Designing a minibinder against a head-to-tail stopper

This site asks a helical binder to cover tryptophans and small aliphatic side chains on strands and loops, while accommodating the charged groups scattered among them. The target is the head-to-tail stopper of an unclassified Jujuvirus, possibly a single domain of it. All structures and binding effects described here come from prediction rather than experiment.

Target sequence: MRTFRQEQHRGWGNTIDWSTPPGEVRRGVRRRKVVVGRLVGWLPSKPDVGDRVVTPMKSGRNAIFEVTAVEHAPSVWDMFWADVRLLGYEGEAIAS

Starting binder: SAGEERYEEVRRALEKEIRELKKAAEEPFPGIPESYLRALGEDAEALQRDVREIVAGGEVGPPELQRLAELHFEAVELHYELVARRRRALAAQ

Predicted complex (target, then binder):
């Protein structure tokens, strides 16, 4: 298990950030929404299922997410998308 | 810059995926409904319009790259769904 901290992946084009997921129905991909959160990133050592991502939230707290699925971009060597679920917040009890 | 190079890399990859989706949507395939291919073609055209809007805006920065990456995900998912359908159609023959 590895933990990736979003603040350690700074500079545009070399970040971990939120993506807008497609949703449940394919009527126009840009109109779909998914309940599960999705990240996009560019890292030579990409996350695996079970890894964690820590990201700052607007509240000032760091949220801890678990990676539940990873997809690699077919023609961008270090690019990935990761489905995540919220585990909790750093410095607080993690919900199970 | 590294960010501008990343933007162009993702834009090119995305436009390649869109071209392949449009081409596939025009190719009849035994066991795949024509209505599915028509919807695929409509989705590919919507992706192309979104890319054109981003490019026409003229900005090259983090928000534009993130939008291209989101569109790239959607195109890749459509492609994988098509491949899976083709494999099922072939297996049923």
């Amino acid at each position: 298990m590895r933990t990736f901290r979003q603040e350690q992946h700074r500079g545009w084009g070399n970040t971990i950030d939120w993506s807008t997921p497609p949703g449940e129905v394919r009527r126009g991909v840009r109109r779909r929404k998914v309940v599960v959160g999705r990240l996009v990133g560019w890292l030579p050592s990409k996350p695996d299922v079970g890894d964690r991502v820590v990201t700052p939230m607007k509240s000032g707290r760091n949220a801890i997410f678990e990676v539940t699925a990873v997809e690699h971009a077919p023609s961008v060597w270090d690019m990935f998308w990761a489905d995540v679920r919220l585990l909790g917040y750093e410095g607080e009890a993690i919900a199970s | 810059s590294a960010g501008e190079e990343r933007y162009e890399e993702v834009r090119r990859a995305l436009e390649k995926e869109i071209r392949e989706l449009k081409k596939a949507a025009e190719e009849p395939f035994p066991g795949i409904p024509e209505s599915y291919l028509r919807a695929l073609g409509e989705d590919a055209e919507a992706l192309q319009r979104d890319v054109r809007e981003i490019v026409a805006g003229g900005e090259v920065g983090p928000p534009e790259l993130q939008r291209l990456a989101e569109l790239h995900f959607e195109a890749v998912e459509l492609h994988y769904e098509l491949v899976a359908r083709r494999r099922r159609a072939l297996a049923a023959q």

The 93-residue binder meets the target mainly through helices 1 and 3. Every substitution is in the binder, and each trial is built on and compared with the best design so far.

Trial 1. P62L/L65H alters helix 3, where P62 rests against target W12 and L65 against target W12 and W42. The variant ranks far worse, and its placement on the target is uncertain. Polar histidine may cover these indole rings less well than leucine, although losing the proline could also matter.

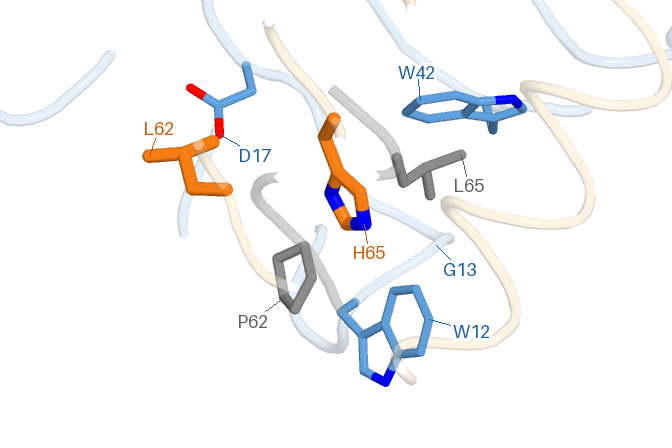
L65H and P62L overlaid on the earlier pose near target W12 and W42, with old side chains gray, new ones orange and target residues blue. Only one of the repeated predictions is pictured each time, with dashes for its possible hydrogen bonds; the text counts only contacts that most of the models share.

Trial 2. L65V/E81P shortens the leucine beside target W12 and W42 and replaces a glutamate with no lasting target contact. The calculation strongly disfavors the pair and yields no reliable complex. Valine may fall short of the tryptophans, and proline probably disrupts helix 3.

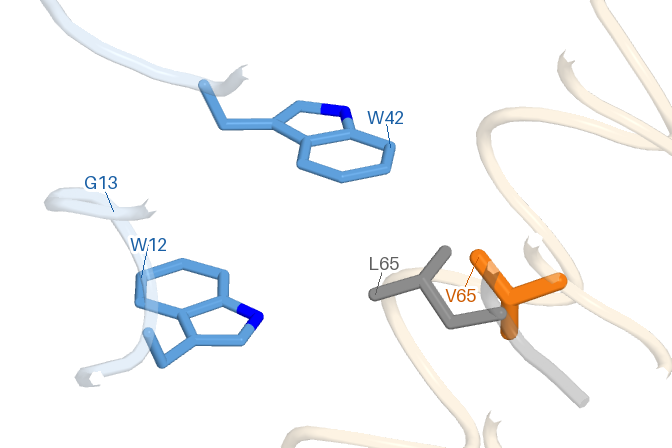
L65V with target W12, G13 and W42.

Trial 3. A46Q/V76R changes a helix 2 alanine that makes no regular contact and the binder valine lying against target P74. Affinity is expected to fall sharply, and the binding mode is unresolved. A long, charged arginine is plausibly a poor match for this small nonpolar contact.

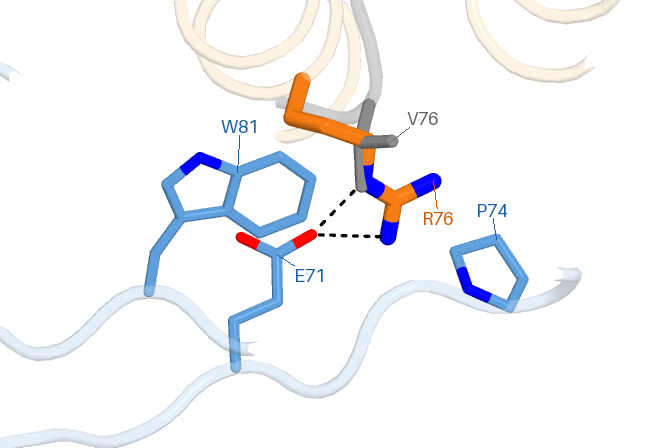
V76R with target E71, P74 and W81.

Trial 4. In R6W/Q66E, the helix 1 arginine being replaced lies against target G13 and W42, hydrogen-bonds to the G13 backbone and forms a salt bridge with target D78. Binder Q66 only grazes target T15, D17 and W18. The variant is far inferior by the score, with no dependable pose. Tryptophan may be too bulky here, and E66 could repel target D17.

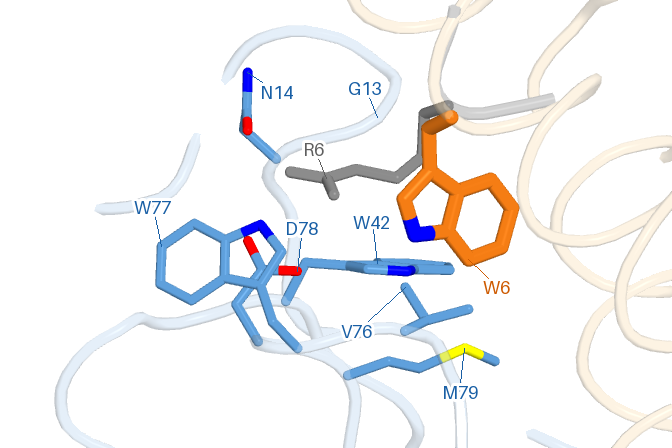
R6W overlaid on the earlier pose near target G13, W42 and D78.

Trial 5. D43V/V60S/L65W/E70Q replaces the leucine against target W12 and W42, and the glutamate hydrogen-bonded to target T20. Binder D43 skims target R27 and G28, and binder V60 skims target W12. The set is predicted to diminish binding greatly and cannot be docked with confidence. W65 may crowd the target's tryptophans, but four simultaneous changes obscure the cause.

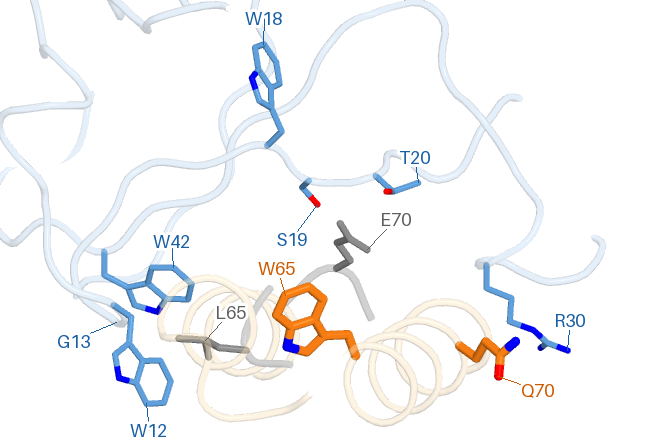
L65W and E70Q overlaid on the earlier pose near target W12, T20 and W42.

Trial 6. E9P/A13I/G61N acts on E9, which leans on target V76, A13, which brushes target S75 and V76, and loop residue G61, at the fringe of target W12. The design ranks much worse and has no trustworthy placement. Proline may distort helix 1, and the loop may need glycine's flexibility.

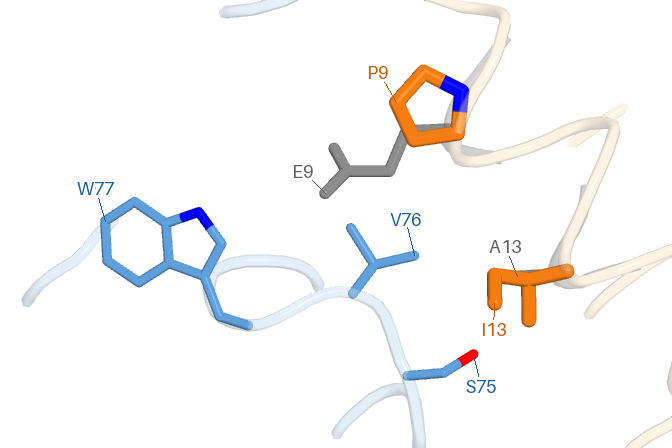
A13I and E9P overlaid on the earlier pose near target S75, V76 and W77.

Trial 7. V10D/E74L/E81L changes the valine touching target M79, a glutamate marginally near target R26 and V29, and the noncontacting E81. The calculation heavily disfavors it and leaves the pose in doubt. Burying aspartate against methionine would be costly, which is one possible explanation.

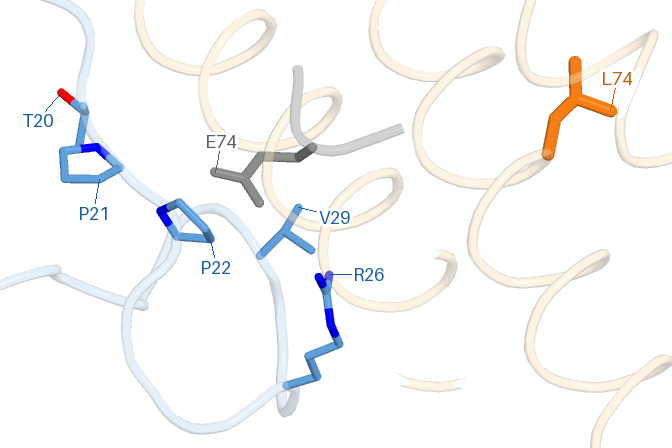
E74L overlaid on the earlier pose near target T20, R26 and V29.

Trial 8. A69H/E70D alters the center of helix 3. A69 sits against target V40 and makes a backbone hydrogen bond to target W81, while E70 bonds to target T20. A large reduction in affinity is expected, and no credible complex emerges. Histidine probably needs more room than this close approach allows.

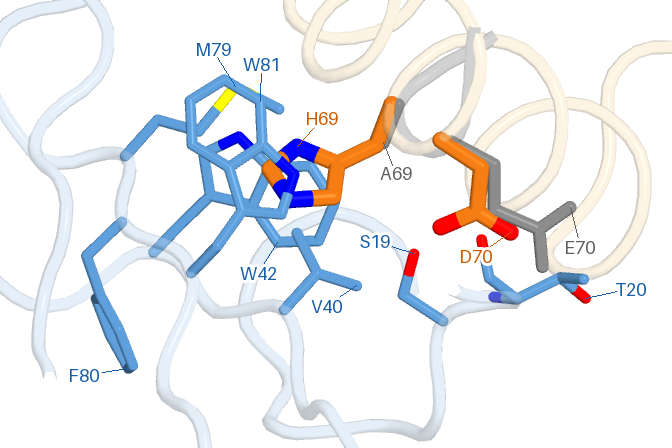
A69H and E70D overlaid on the earlier pose near target T20, V40 and W81.

Trial 9. A69I/V76I/E81Q enlarges the binder residues against target V40 and P74, and neutralizes the noncontacting E81. The result is much inferior by the score, with an uncertain pose. As with histidine, bulk at position 69 may hold the helix away from the target's strands.

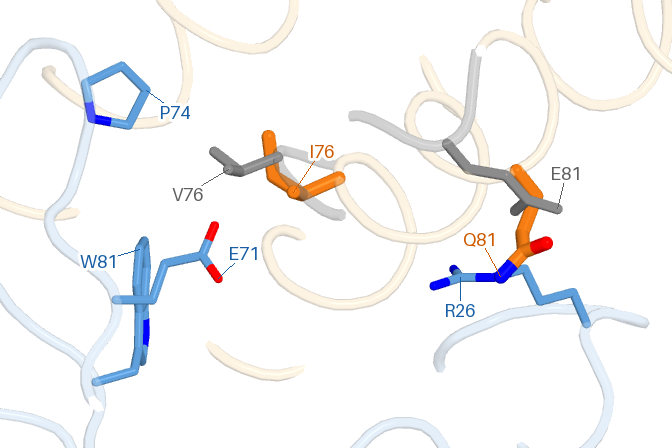
V76I and E81Q overlaid on the earlier pose near target R26, P74 and W81.

Trial 10. A69S/E70W/H72Y replaces the alanine against target V40, the glutamate bonded to target T20 and the histidine against target W81. The combination is predicted to boost binding and becomes the best design so far. The binder repositions, with S69 preserving alanine's contacts and W70 spreading over target D17, R38, L39, V40 and W81. Y72 meets target A73, P74, V76, M79 and W81, and hydrogen-bonds to the target's S75 backbone. Broader aromatic coverage probably helps, although no substitution is tested alone.

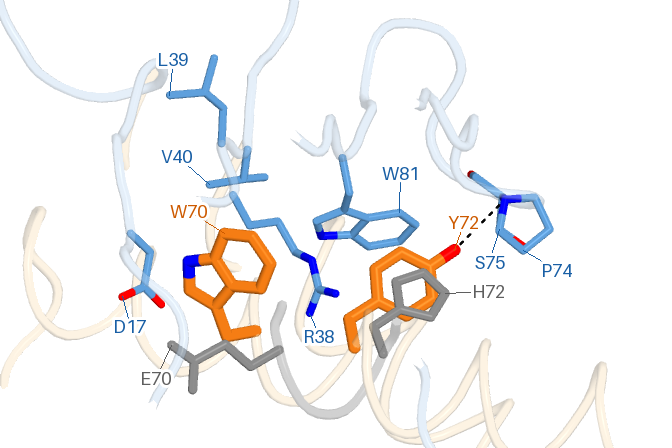
H72Y and E70W with target D17, R38, V40, P74, S75 and W81.

Trial 11. E17P/V60T/E81S changes E17, which grazes target P74, V60, which now rests on target W12, and E81, still out of contact. The variant ranks far worse. None of the new residues holds a contact, and in the shifted pose binder W70 leaves target L39 and V40. Hydrogen bonds gained by binder Q66 and Y72 apparently do not compensate, and proline may again strain helix 1.

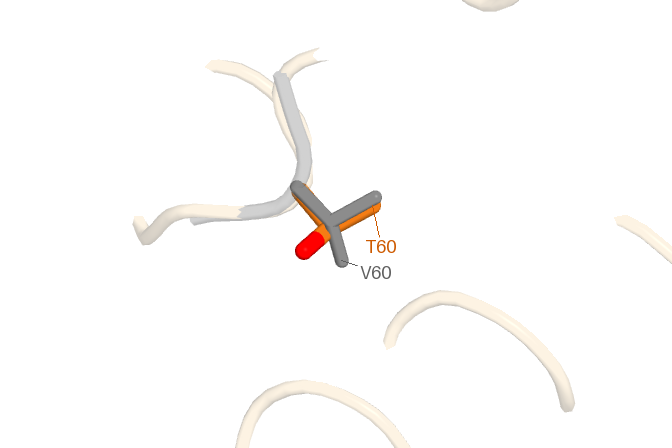
V60T, with the old binder overlaid on the new pose and no target residue near enough to draw.

Trial 12. K16E/F73K replaces a lysine without steady target contact and the phenylalanine lying on target R38 and W81. The calculation favors the pair, and both are carried forward. K73 keeps the W81 contact and forms a salt bridge with target E71, while E16 stays off the interface. Binder Q66 and W70 gain hydrogen bonds to the target's W18 backbone and S19, respectively, though binder Y80 leaves target E71. Lysine likely suits a spot offering a ring for its hydrocarbon stem and an acid for its tip.

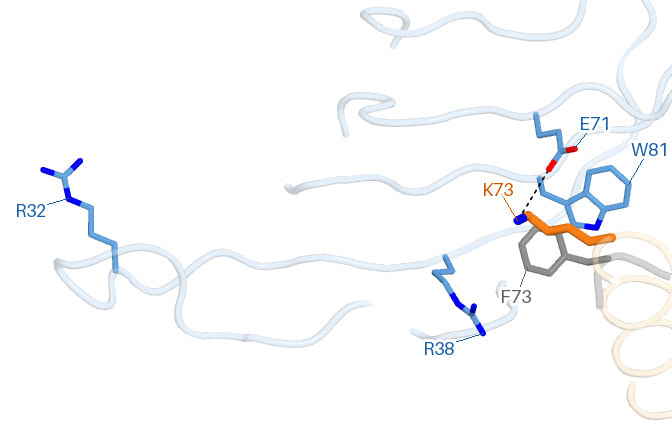
F73K with target R32, R38, E71 and W81.

Trial 13. G61I/W70Y changes the glycine at the edge of target W12 and the tryptophan that contacts target S19, R38 and W81, with a hydrogen bond to S19. Predicted binding diminishes greatly, and the pose becomes unreliable. Either a smaller ring or a stiffer loop could be responsible.

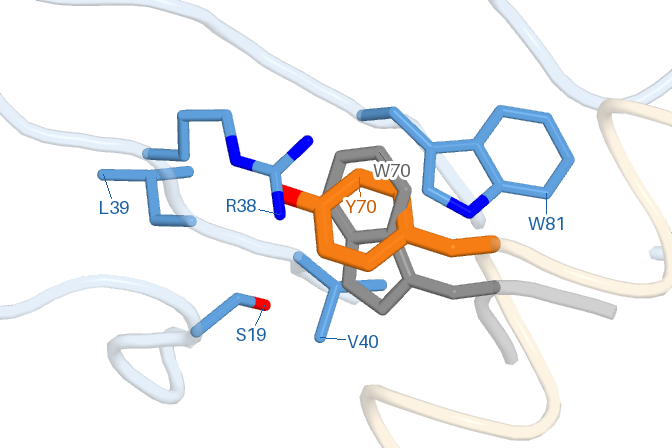
W70Y overlaid on the earlier pose near target S19, R38 and W81.

Trial 14. E4W/W70I replaces the same tryptophan, along with a glutamate that now just skims target W12. This is expected to reduce affinity greatly. W4 gains no firmer hold on target W12, and I70 touches only target S19. Losing the indole's reach to target R38 and W81 is the likeliest cause.

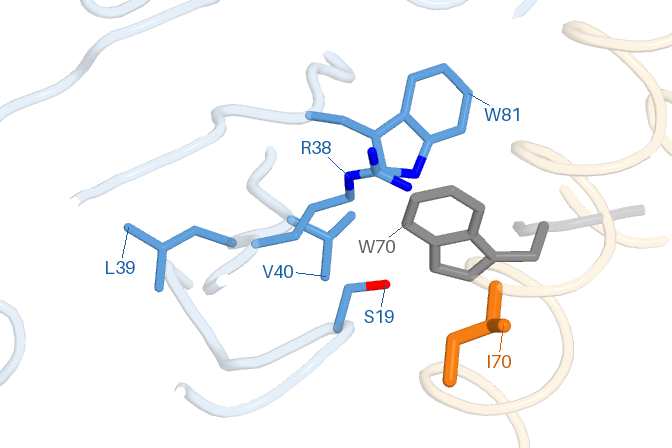
W70I with target S19, R38, V40 and W81.

Trial 15. R6N/A39E/E45D replaces the arginine that contacts target G13 and W42 and pairs with target D78, plus two helix 2 residues lacking regular contacts. The variant is inferior by the score. N6 retains only target W42, E39 reaches target V29, and D45 makes no lasting contact. The pose shifts, breaking binder S69's backbone bond to target W81 and binder W70's contact with target R38. Those central losses may explain the decline.

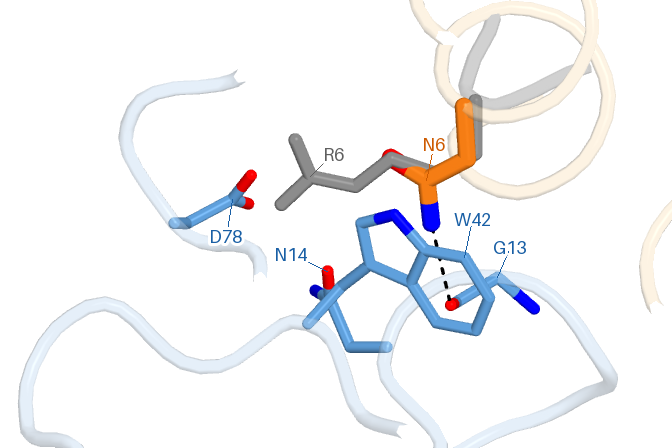
R6N, with the old binder overlaid on the new pose, near target G13, W42 and D78.

Trial 16. R6N/E9Q/D43K/Q66W again replaces the arginine paired with target D78. Binder E9 touches target V76 and lies near the like-charged D78, D43 has no steady contact, and Q66 hydrogen-bonds to target S19 and the W18 backbone. The set is expected to enhance affinity, and all four are kept. N6 and Q9 hydrogen-bond to target R10 while retaining target W42 and V76, respectively. W66 lies across target T15, I16, D17 and V40, and K43 remains out of contact. Binder W70 gives up target S19, and Y72 gives up target V76. Added aromatic coverage and reduced repulsion probably outweigh these losses. Since R6N also appears in trial 15, its value may depend on its partners.

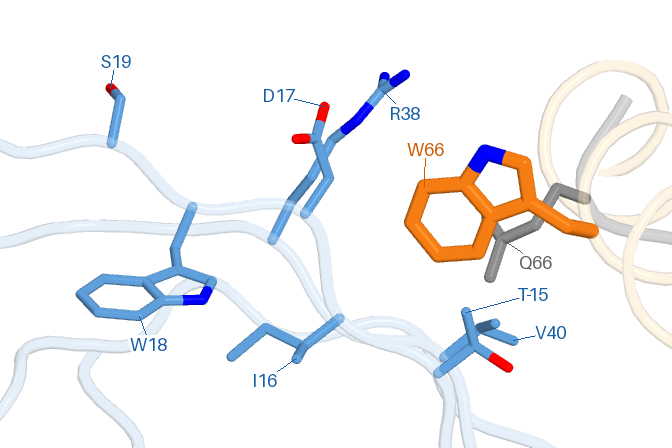
Q66W with target T15, I16, D17 and V40.

The overall best is the trial 16 design, carrying R6N/E9Q/K16E/D43K/Q66W/A69S/E70W/H72Y/F73K. It ranks far better than the start, and its interface is predicted with confidence.

Final binder: SAGEENYEQVRRALEEEIRELKKAAEEPFPGIPESYLRALGEKAEALQRDVREIVAGGEVGPPELWRLSWLYKEAVELHYELVARRRRALAAQ

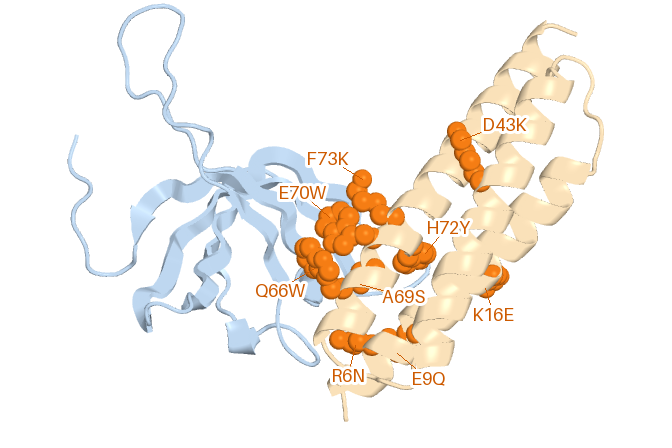
The final complex, with the target pale blue, the binder pale orange and side chains that differ from the start as orange spheres.

The predictions favor an interface carried by aromatics on helix 3: W66 over target T15 to D17 and V40, W70 on target R38 and W81, and Y72 between the target's P74 loop and W81. Among them, binder position 69 appears to need a small side chain, and position 73 suits a lysine that reaches target E71. Binder P62 and L65 cover the target's W12 and W42 patch, while binder V10 and V76 supply compact nonpolar contacts to target M79 and P74. In the final combination, neutral amides at binder positions 6 and 9 complement target R10.

The calculations argue against prolines within helices, bulk at binder position 69, charge at the valine contacts, and replacing binder G61, L65 or W70. These cautions all rest on combined substitutions, so individual effects remain uncertain. Binder E77 still sits near the like-charged target E71, and changing it is untested.